The target is a bacterial UBP-type domain-containing protein, possibly a single domain of it.

Target sequence: MAAADRPRTPPECGHLDQARPVDPTSPDSCPACLAAGDSWVHLRVCQTCGHVGCCDSSKNRHATAHFRTSGHPLIRSFEPGEGWWWCYQDELLFEIEGTPPARAT

The binder is an antibody Fv, numbered sequentially along each chain.

Starting design: VH: QVQLVQSGAEVKKPGASVKVSCKAFGYTFTHSSIHWVRQAPGQGLEWVGWIRPRSGNTNYAQKFQGRVTMTRDTSISTAYMELSRLRSDDTAVYYCARQEYGSPGIDIWGQGTMVTVSS VL: DIQMTQSPSSVSASVGDRVTIACRASESVYSLLNWYQQRPGKAPQLLIYAASSLQSGVPSRFSGSGSGTDFTLTINSLQPEDFATYYCQQAYSSPYTFGGGTKLEIK

Predicted complex (target, then binder):
Amino acid sequence: MAAADRPRTPPECGHLDQARPVDPTSPDSCPACLAAGDSWVHLRVCQTCGHVGCCDSSKNRHATAHFRTSGHPLIRSFEPGEGWWWCYQDELLFEIEGTPPARAT
Amino acid sequence: QVQLVQSGAEVKKPGASVKVSCKAFGYTFTHSSIHWVRQAPGQGLEWVGWIRPRSGNTNYAQKFQGRVTMTRDTSISTAYMELSRLRSDDTAVYYCARQEYGSPGIDIWGQGTMVTVSS
Amino acid sequence: DIQMTQSPSSVSASVGDRVTIACRASESVYSLLNWYQQRPGKAPQLLIYAASSLQSGVPSRFSGSGSGTDFTLTINSLQPEDFATYYCQQAYSSPYTFGGGTKLEIK
């Protein structure tokens, strides 16, 4: 694609200024689930602080709990090779061109 | 057990309306979108629209704009789709299906509701 | 609207075969592409989300690949229960359109 390729995107998300370079709190687990002796289905990473928590299909839903306590609205999938984002406040799932996955395959 | 249970089959005449219900069990209804997808006999899947139960916000395919209304009642975890001014090519199975917040897939589907429009 | 084109419209194969189904979007959907299986008389079931991510509980013989406009579903070592119709769906922009389907016939 030419340099003028500009997907119609994150104008619908008003919270992208809250994304930062982050250090994930775990490379491959939900630490709160491990502490509770529980498992998870999928992982999410907070794009403001690096909190890694389990998805809403999981027993404990730690990523959503983190949003509710911290107010940090942006997560990415922390499943290997997945590039999509979720904004809790705008209720928007999206992808940003040129952004590598939060966790490599 | 996470599931969506839909209302029963309907037979309608052209020009009538139909309202299909979709009751959610086993998950937080307000933490998802509910999609409606239809399938005419022997045909493929056609996206009709979605509703976000928390806000009540909707988004409809242009083909159905002006004829479809999606609503919900969060107190009973139920979504509804009403289609008006029915015509014979609206004959289809109508599915409701969940997209969990923070996930791109539509992972839980209702059993489908057959709507037959016959003259 | 983004058109989703599937090919072939049907395929006949034997148990144990490798089957490949293609899906092409009329414009880039990045990796926001889902695959569904629909057995006769049943509701669709999610197989693959985000182009290549396997849904929980789906056998590992299913895999997805691609990005942008060109996507592939692969079934390795076809089993009798895989007799079904397969649909792709873009999840990038409304309306969230489906492909026309690929009917997989065993034998």
């Amino acid at each position: 694609m030419a340099a003028a390729d500009r997907p119609r995107t994150p104008p619908e998300c008003g919270h992208l200024d809250q994304a930062r370079p982050v250090d994930p709190t775990s490379p491959d687990s939900c630490p709160a689930c491990l502490a509770a002796g529980d498992s998870w289905v999928h992982l999410r990473v907070c794009q403001t602080c690096g909190h890694v928590g389990c998805c809403d299909s999981s027993k404990n839903r730690h990523a959503t709990a983190h949003f509710r306590t911290s107010g940090h609205p942006l997560i990415r999938s922390f499943e290997p090779g997945e590039g999509w984002w979720w904004c809790y406040q705008d209720e928007l799932l999206f992808e940003i061109e040129g952004t590598p996955p939060a966790r490599a395959t | 057990q996470v599931q969506l249970v839909q209302s029963g089959a309907e037979v309608k005449k052209p020009g009538a309306s139909v309202k299909v219900s979709c009751k959610a069990f086993g998950y937080t209804f307000t933490h998802s979108s509910i999609h409606w997808v239809r399938q005419a006999p022997g045909q493929g899947l056609e996206w009709v629209g979605w509703i976000r139960p928390r806000s009540g916000n909707t988004n409809y395919a242009q083909k159905f704009q002006g004829r479809v209304t999606m609503t919900r009642d969060t107190s009973i975890s139920t979504a509804y789709m009403e289609l008006s001014r029915l015509r014979s090519d609206d004959t289809a199975v109508y599915y409701c299906a969940r997209q969990e917040y923070g996930s791109p897939g539509i992972d839980i589907w209702g059993q489908g509701t057959m709507v037959t429009v016959s003259s | 609207d983004i058109q989703m084109t599937q090919s072939p419209s049907s395929v006949s194969a034997s148990v144990g075969d490798r089957v490949t189904i293609a899906c092409r979007a009329s414009e880039s959907v990045y990796s926001l592409l889902n695959w569904y299986q629909q057995r006769p008389g049943k509701a669709p079931q999610l197989l693959i989300y985000a182009a290549s991510s396997l849904q929980s509980g789906v056998p590992s013989r299913f895999s997805g690949s691609g990005s942008g406009t060109d996507f592939t579903l692969t079934i390795n070592s076809l089993q009798p229960e895989d007799f079904a119709t397969y649909y792709c769906q873009q999840a990038y922009s409304s309306p969230y359109t489906f492909g026309g389907g690929t009917k997989l016939e065993i034998k």

The site spans loops and strands of the target. It is rich in acidic residues (D56, E82, E91, E95, E97), which lie alongside R44 and the hydrophobic W84, W86 and L93. All structures and binding outcomes here are computational estimates, and none has been measured.

## Variant 1

The swaps are heavy-chain S103M, in CDR-H3, and light-chain Y49R, in the framework. The serine grazes target R44, W84 and L93, while the tyrosine rests against and hydrogen-bonds to target H42 and E82. The result is likely a poorer binder than the baseline, which remains the starting design.

Methionine makes only glancing contacts, and arginine keeps just the bond to target H42. The lost tyrosine contacts may matter, but the two effects cannot be separated.

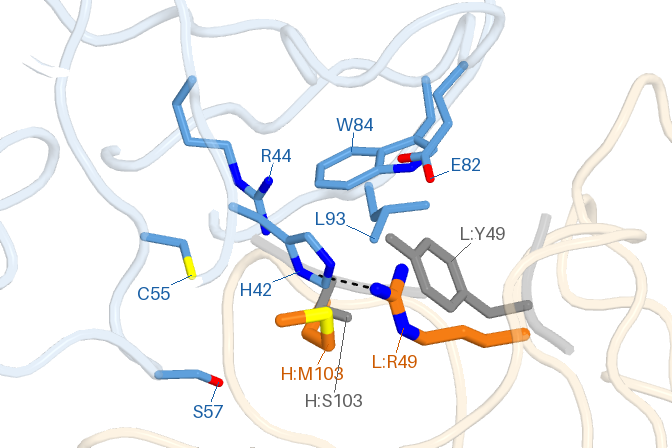
Light-chain Y49R and heavy-chain S103M near target H42, R44 and E82, with old side chains gray, new ones orange and target residues blue. Throughout, dashed lines are the polar contacts of just the one model drawn; the text follows the consensus of the predictions, so the two can differ.

## Variant 2

Heavy-chain R52N replaces a CDR-H2 arginine that lies against target E91 and hydrogen-bonds to its backbone. With this swap, the binder is predicted to hold the target less firmly.

Asparagine still bonds to target E91, but heavy-chain Y101 loses contact with that residue. A long, positive side chain probably suits this acidic spot better.

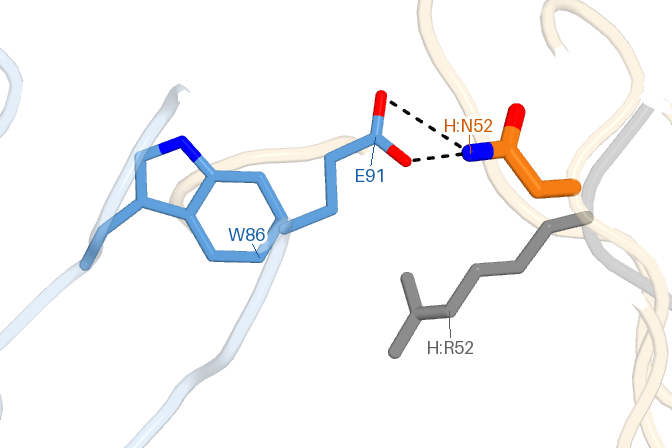
Heavy-chain R52N with target W86 and E91.

## Variant 3

Heavy-chain G102I changes a CDR-H3 glycine whose backbone bonds to target R44, and light-chain Y49H changes the tyrosine at target H42 and E82. The pair greatly weakens predicted binding.

The model gives no reliable placement, so new contacts cannot be read. Crowding at the glycine position is one possible cause.

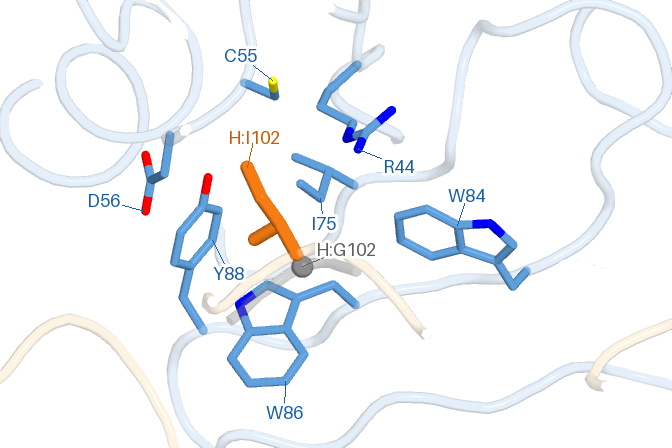
Heavy-chain G102I with target R44, W84 and W86.

## Variant 4

Heavy-chain R52Y and G102D replace the arginine at target E91 and the glycine at target R44. This is likely a far poorer binder than the baseline.

Again the complex is too uncertain to interpret. Removing a positive charge and adding a negative one plausibly works against an acidic site.

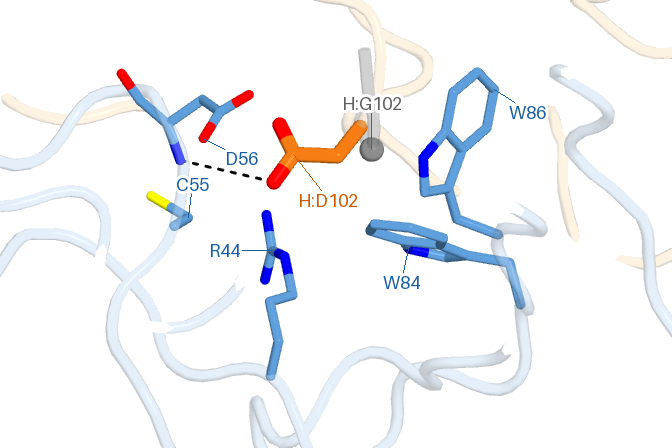
Heavy-chain G102D with target R44, D56, W84 and W86.

## Variant 5

Heavy-chain S55N alters a CDR-H2 serine that only brushes target E91. With it, the modelled binder holds the target more firmly, and this variant becomes the baseline.

Asparagine is just as peripheral. However, heavy-chain R52 gains a salt bridge to target E91, and light-chain L32 now meets target F94, so the benefit may be indirect.

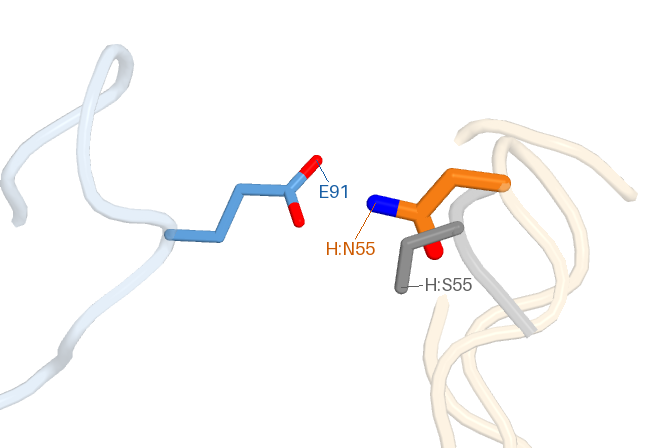
Heavy-chain S55N beside target E91.

## Variant 6

Light-chain Y30L changes a CDR-L1 tyrosine lying against target E95 and E97. Light-chain S94T changes a CDR-L3 serine with no stable target contact. Together they improve predicted binding, and both enter the baseline.

Leucine keeps the tyrosine's partners, and threonine makes no lasting contact. Light-chain L32 gains packing against target E95, while heavy-chain R52 loses its salt bridge. Location makes leucine the more plausible contributor, though neither swap is isolated.

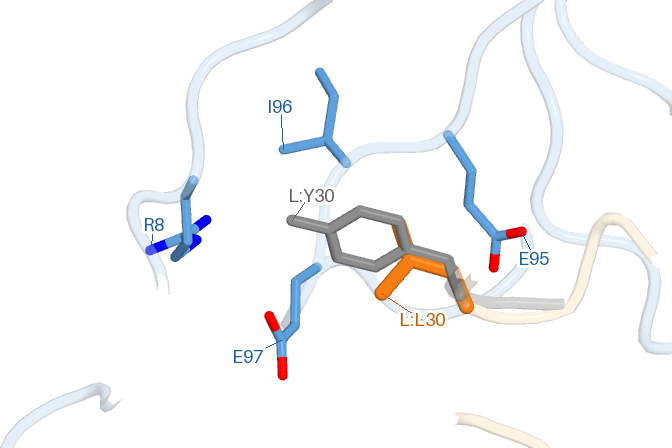
Light-chain Y30L with target E95, I96 and E97.

## Variant 7

Light-chain L30S shortens the leucine that sits against target E95 and E97. The variant is likely a poorer binder than the baseline.

Serine touches and hydrogen-bonds to target E95 but no longer reaches E97. Nonpolar coverage of this loop seems worth more than the added polar bond.

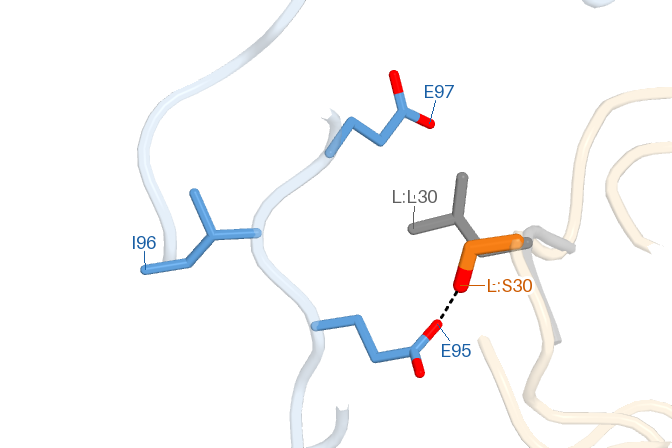
Light-chain L30S with target E95, I96 and E97.

## Variant 8

Heavy-chain H31R replaces a CDR-H1 histidine bonded to target R68, and heavy-chain G102P replaces the glycine bonded to target R44. With both, the binder is expected to hold the target far less firmly.

The new arginine sits against target R61, where like charges may repel. Proline meets target W84 and W86 but lacks the bond to R44. Heavy-chain E100 and Y101 also lose contacts, although heavy-chain R52 regains its salt bridge. Repulsion and a disturbed CDR-H3 could both contribute.

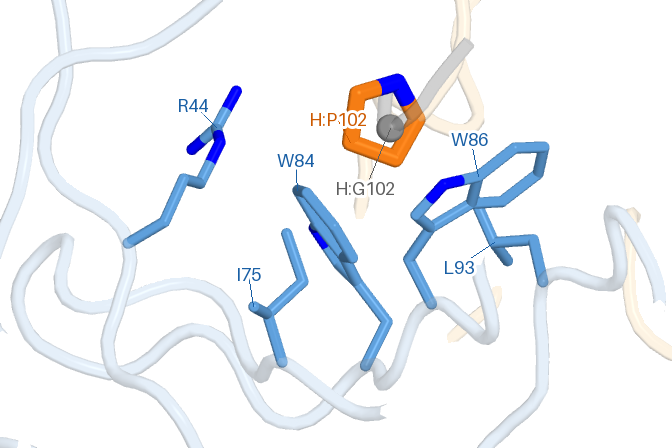
Heavy-chain G102P with target R44, W84 and W86.

## Variant 9

Heavy-chain R52K and Y101N change two residues that touch and hydrogen-bond to target E91; the tyrosine also leans on target W86. The pair improves computed binding, and both swaps join the baseline.

Lysine preserves the arginine's contacts, while asparagine keeps only target W86. Heavy-chain R54 gains packing against target E91, and light-chain Y49 lets go of target E82. Smaller side chains may ease the fit around target E91, but the contacts do not clearly explain the gain.

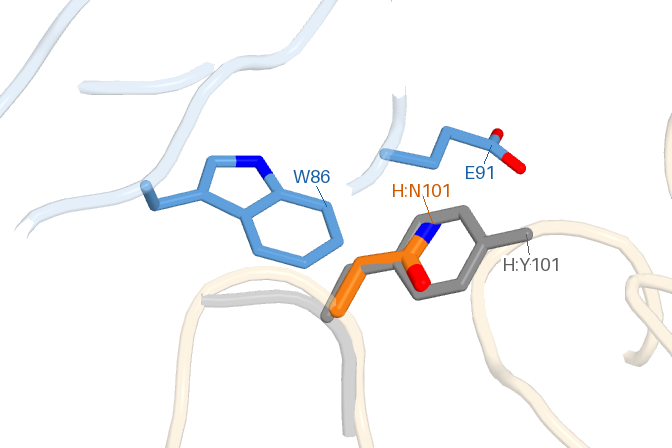
Heavy-chain Y101N with target W86 and E91.

## Variant 10

Light-chain S53Y enlarges a CDR-L2 serine that hydrogen-bonds to target E82. This likely makes a poorer binder than the baseline.

Tyrosine bonds to the backbone of target P80, G81 and E82 and lies against E82, to which light-chain Y49 also bonds again. These added contacts do not explain the decline; accommodating the ring may carry a cost.

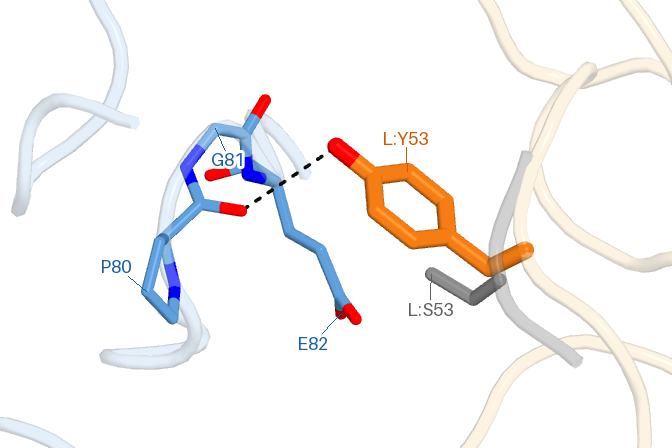
Light-chain S53Y with target P80, G81 and E82.

## Variant 11

Heavy-chain E100N and P104I both fall in CDR-H3. The glutamate touches target D56 and bonds to S57, and the proline rests on target W84 and L93. With these swaps, the binder is predicted to hold the target much less firmly.

Both new residues keep those partners, but the binder shifts. Heavy-chain S103 loses a baseline bond to target R44, and light-chain L30 leaves target I96, while contacts form with target R68 and H42. Proline's rigidity may help position the loop, though this pair cannot establish that.

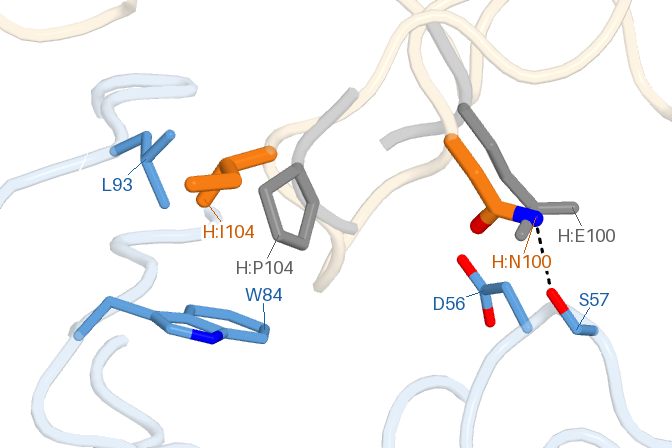
Heavy-chain P104I and E100N with target D56, S57, W84 and L93.

## Variant 12

Light-chain L30R replaces the leucine that now spans target E95, I96 and E97. The swap sharply weakens predicted binding.

Arginine forms a salt bridge with target E97 but gives up I96. Despite the surrounding acids, this position appears to prefer a compact hydrophobic side chain to a complementary charge.

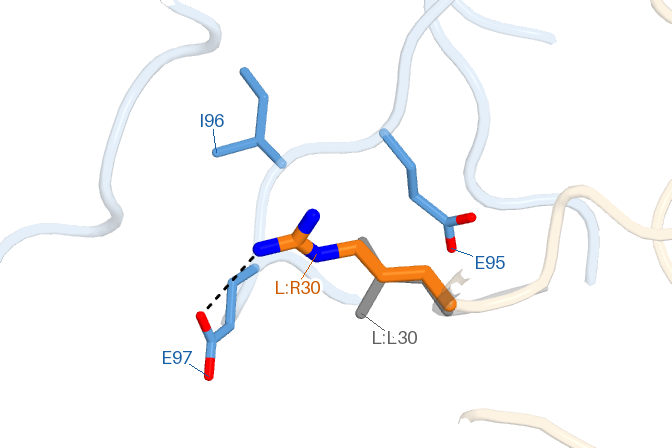
Light-chain L30R with target E95, I96 and E97.

## Variant 13

Heavy-chain E100H changes the glutamate at target D56 and S57. Light-chain S31R changes a CDR-L1 serine that bonds to target E95 through both backbone and side chain. The variant is likely on par with the baseline, which stays unchanged.

Histidine keeps only the packing against target D56, and arginine merely skims target G81 and E95. Either the lost bonds matter little, or a more positive charge near this acidic surface offsets them.

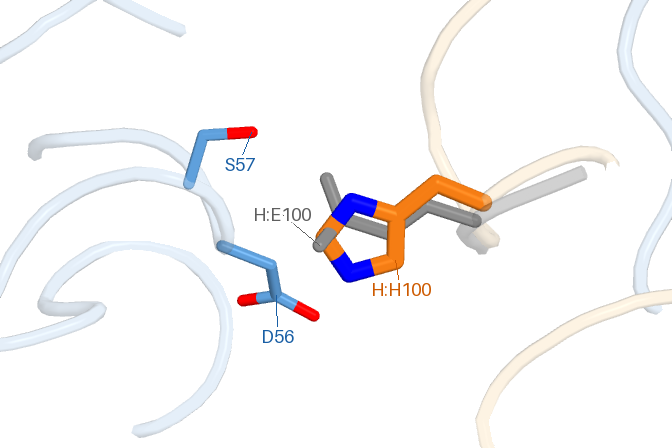
Heavy-chain E100H with target D56 and S57.

## Variant 14

Heavy-chain T28I replaces a CDR-H1 threonine that grazes target R61, and heavy-chain G102P replaces the glycine at target R44. With the pair, the modelled binder holds the target less firmly.

Isoleucine settles against target R61. Proline contacts target W84 and W86 and this time retains the backbone bond to R44, but heavy-chain S103 loses its own bond there. New bonds elsewhere to target D56 and E82 apparently do not compensate. Proline may restrict a loop shape that glycine allows.

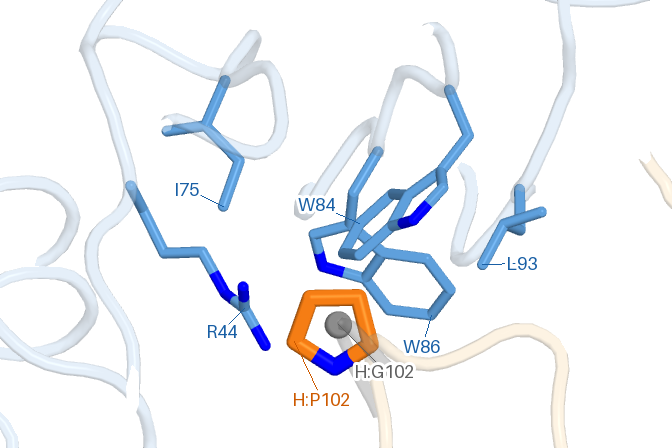
Heavy-chain G102P with target R44, W84, W86 and L93.

## Variant 15

Light-chain L30V trims the leucine lying across target E95, I96 and E97. It has essentially no effect on predicted binding, and the baseline keeps leucine.

Valine retains target E95 and E97 without I96. Light-chain S28 gains a bond to target E97, and heavy-chain S103 loses its bond to target R44. Aliphatic character therefore seems more important here than reaching target I96.

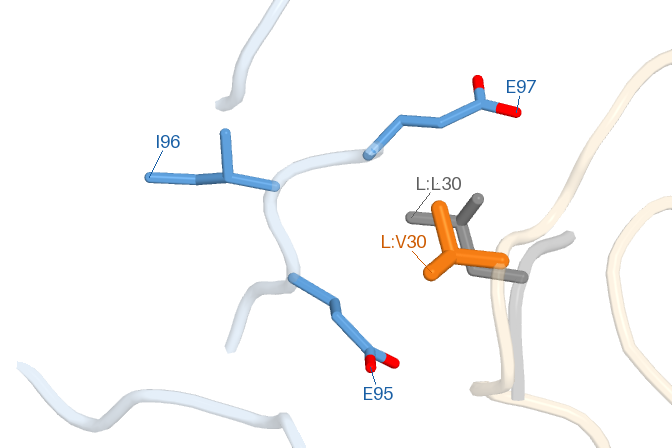
Light-chain L30V with target E95, I96 and E97.

## Variant 16

Heavy-chain S103D and light-chain S31Y replace serines bonded to target R44 and E95, respectively. The result is likely a much poorer binder than the baseline.

Aspartate forms a salt bridge with target R44. Tyrosine keeps a bond to target E95 and extends to G83 and W84. Meanwhile, the backbone bond of heavy-chain G102 moves from target R44 to W84. That rearrangement may outweigh the added contacts, and either swap could be responsible.

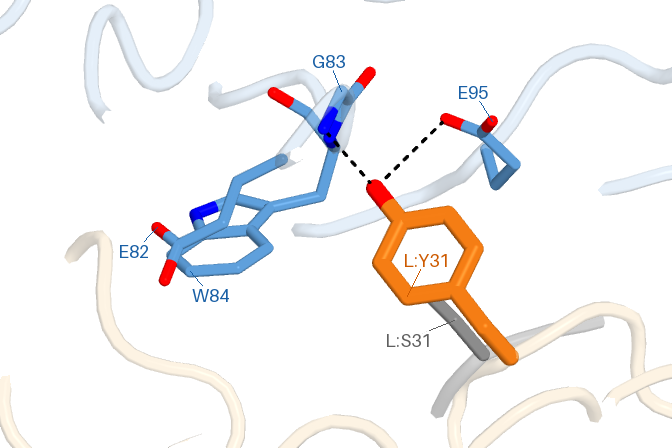
Light-chain S31Y with target G83, W84 and E95.

## Variant 17

Heavy-chain E100N changes the glutamate at target D56 and S57, and light-chain S31H changes the serine at target E95. With both, the binder is expected to hold the target about as firmly, and neither is carried forward.

Asparagine only brushes target S57, while histidine preserves the bonds to target E95 and adds packing. Tolerance of heavy-chain E100N here points toward heavy-chain P104I as the problem in variant 11, unless histidine is masking a loss.

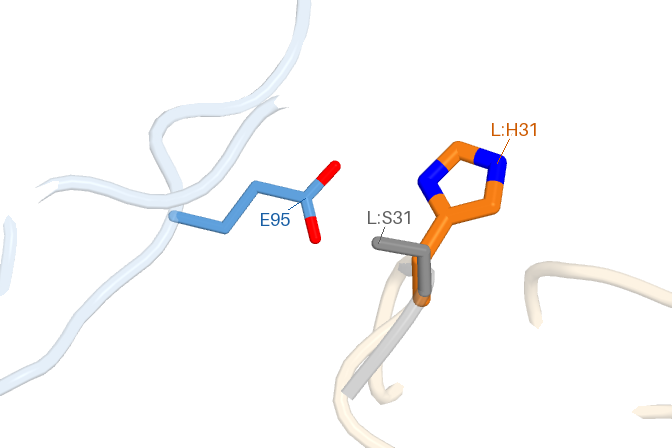
Light-chain S31H beside target E95.

## Variant 18

Heavy-chain R54N replaces a CDR-H2 arginine salt-bridged to target E91, and heavy-chain G102Y replaces the glycine at target R44. Together they greatly weaken computed binding.

Asparagine offers target E91 a hydrogen bond in place of the salt bridge. Tyrosine keeps the backbone bond and reaches target D56, T64, I75, W84, W86 and Y88, but the binder shifts and heavy-chain S103 loses its bond to target R44. Both the lost charge and the added bulk are plausible causes.

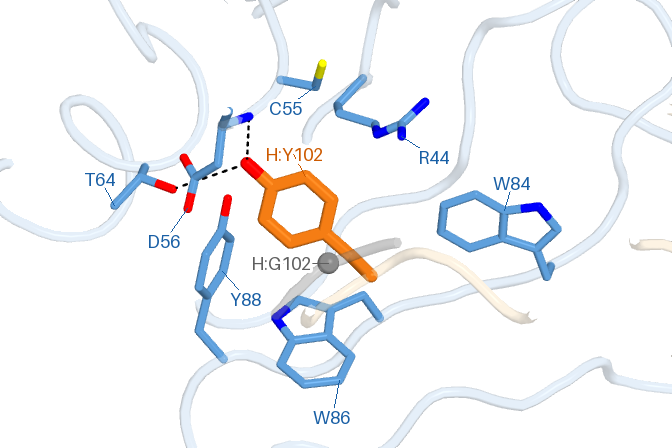
Heavy-chain G102Y with target R44, D56, T64, W84, W86 and Y88.

## The resulting design

The best design is variant 9, which is predicted to bind far better than the start and has a confidently modelled interface. It carries heavy-chain R52K, S55N and Y101N with light-chain Y30L and S94T.

Final design: VH: QVQLVQSGAEVKKPGASVKVSCKAFGYTFTHSSIHWVRQAPGQGLEWVGWIKPRNGNTNYAQKFQGRVTMTRDTSISTAYMELSRLRSDDTAVYYCARQENGSPGIDIWGQGTMVTVSS VL: DIQMTQSPSSVSASVGDRVTIACRASESVLSLLNWYQQRPGKAPQLLIYAASSLQSGVPSRFSGSGSGTDFTLTINSLQPEDFATYYCQQAYSTPYTFGGGTKLEIK

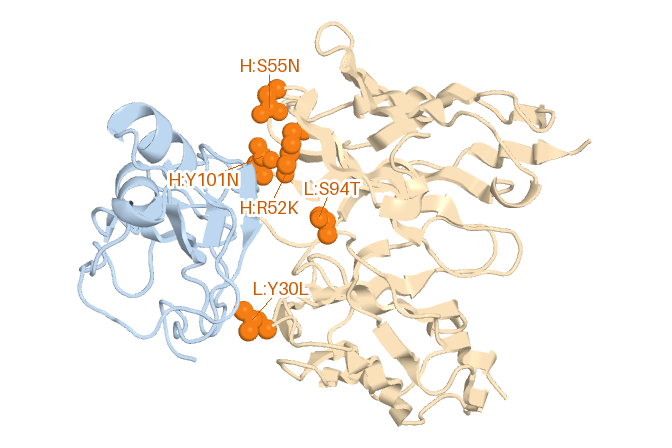
The final complex, with the target pale blue, the binder pale orange and side chains that differ from the start as orange spheres.

## What this target wants

In CDR-H3, the predictions favor keeping heavy-chain G102, S103 and P104. The first two hydrogen-bond to target R44, and the proline covers target W84 and L93. Every variant that alters this stretch fares worse, although each also carries a second swap. Nearby, asparagine at heavy-chain 101 suffices to contact target W86, and heavy-chain 100 appears more tolerant of change.

Around target E91, the models favor long, positive side chains: lysine or arginine at heavy-chain 52 and probably arginine at 54, supported by asparagine at 55. Along target F94 to E97, they favor leucine or valine at light-chain 30, with light-chain L32 adding packing and light-chain S31 supplying hydrogen bonds. Serine is preferred to tyrosine at light-chain 53, opposite target E82.

The predictions argue against bulk at heavy-chain 102, against serine or arginine at light-chain 30, and tentatively against positive charge beside target R61. Extra hydrogen bonds and salt bridges often accompany weaker predicted binding here, so the better guide appears to be a side chain that fits while preserving the arrangement of the loops.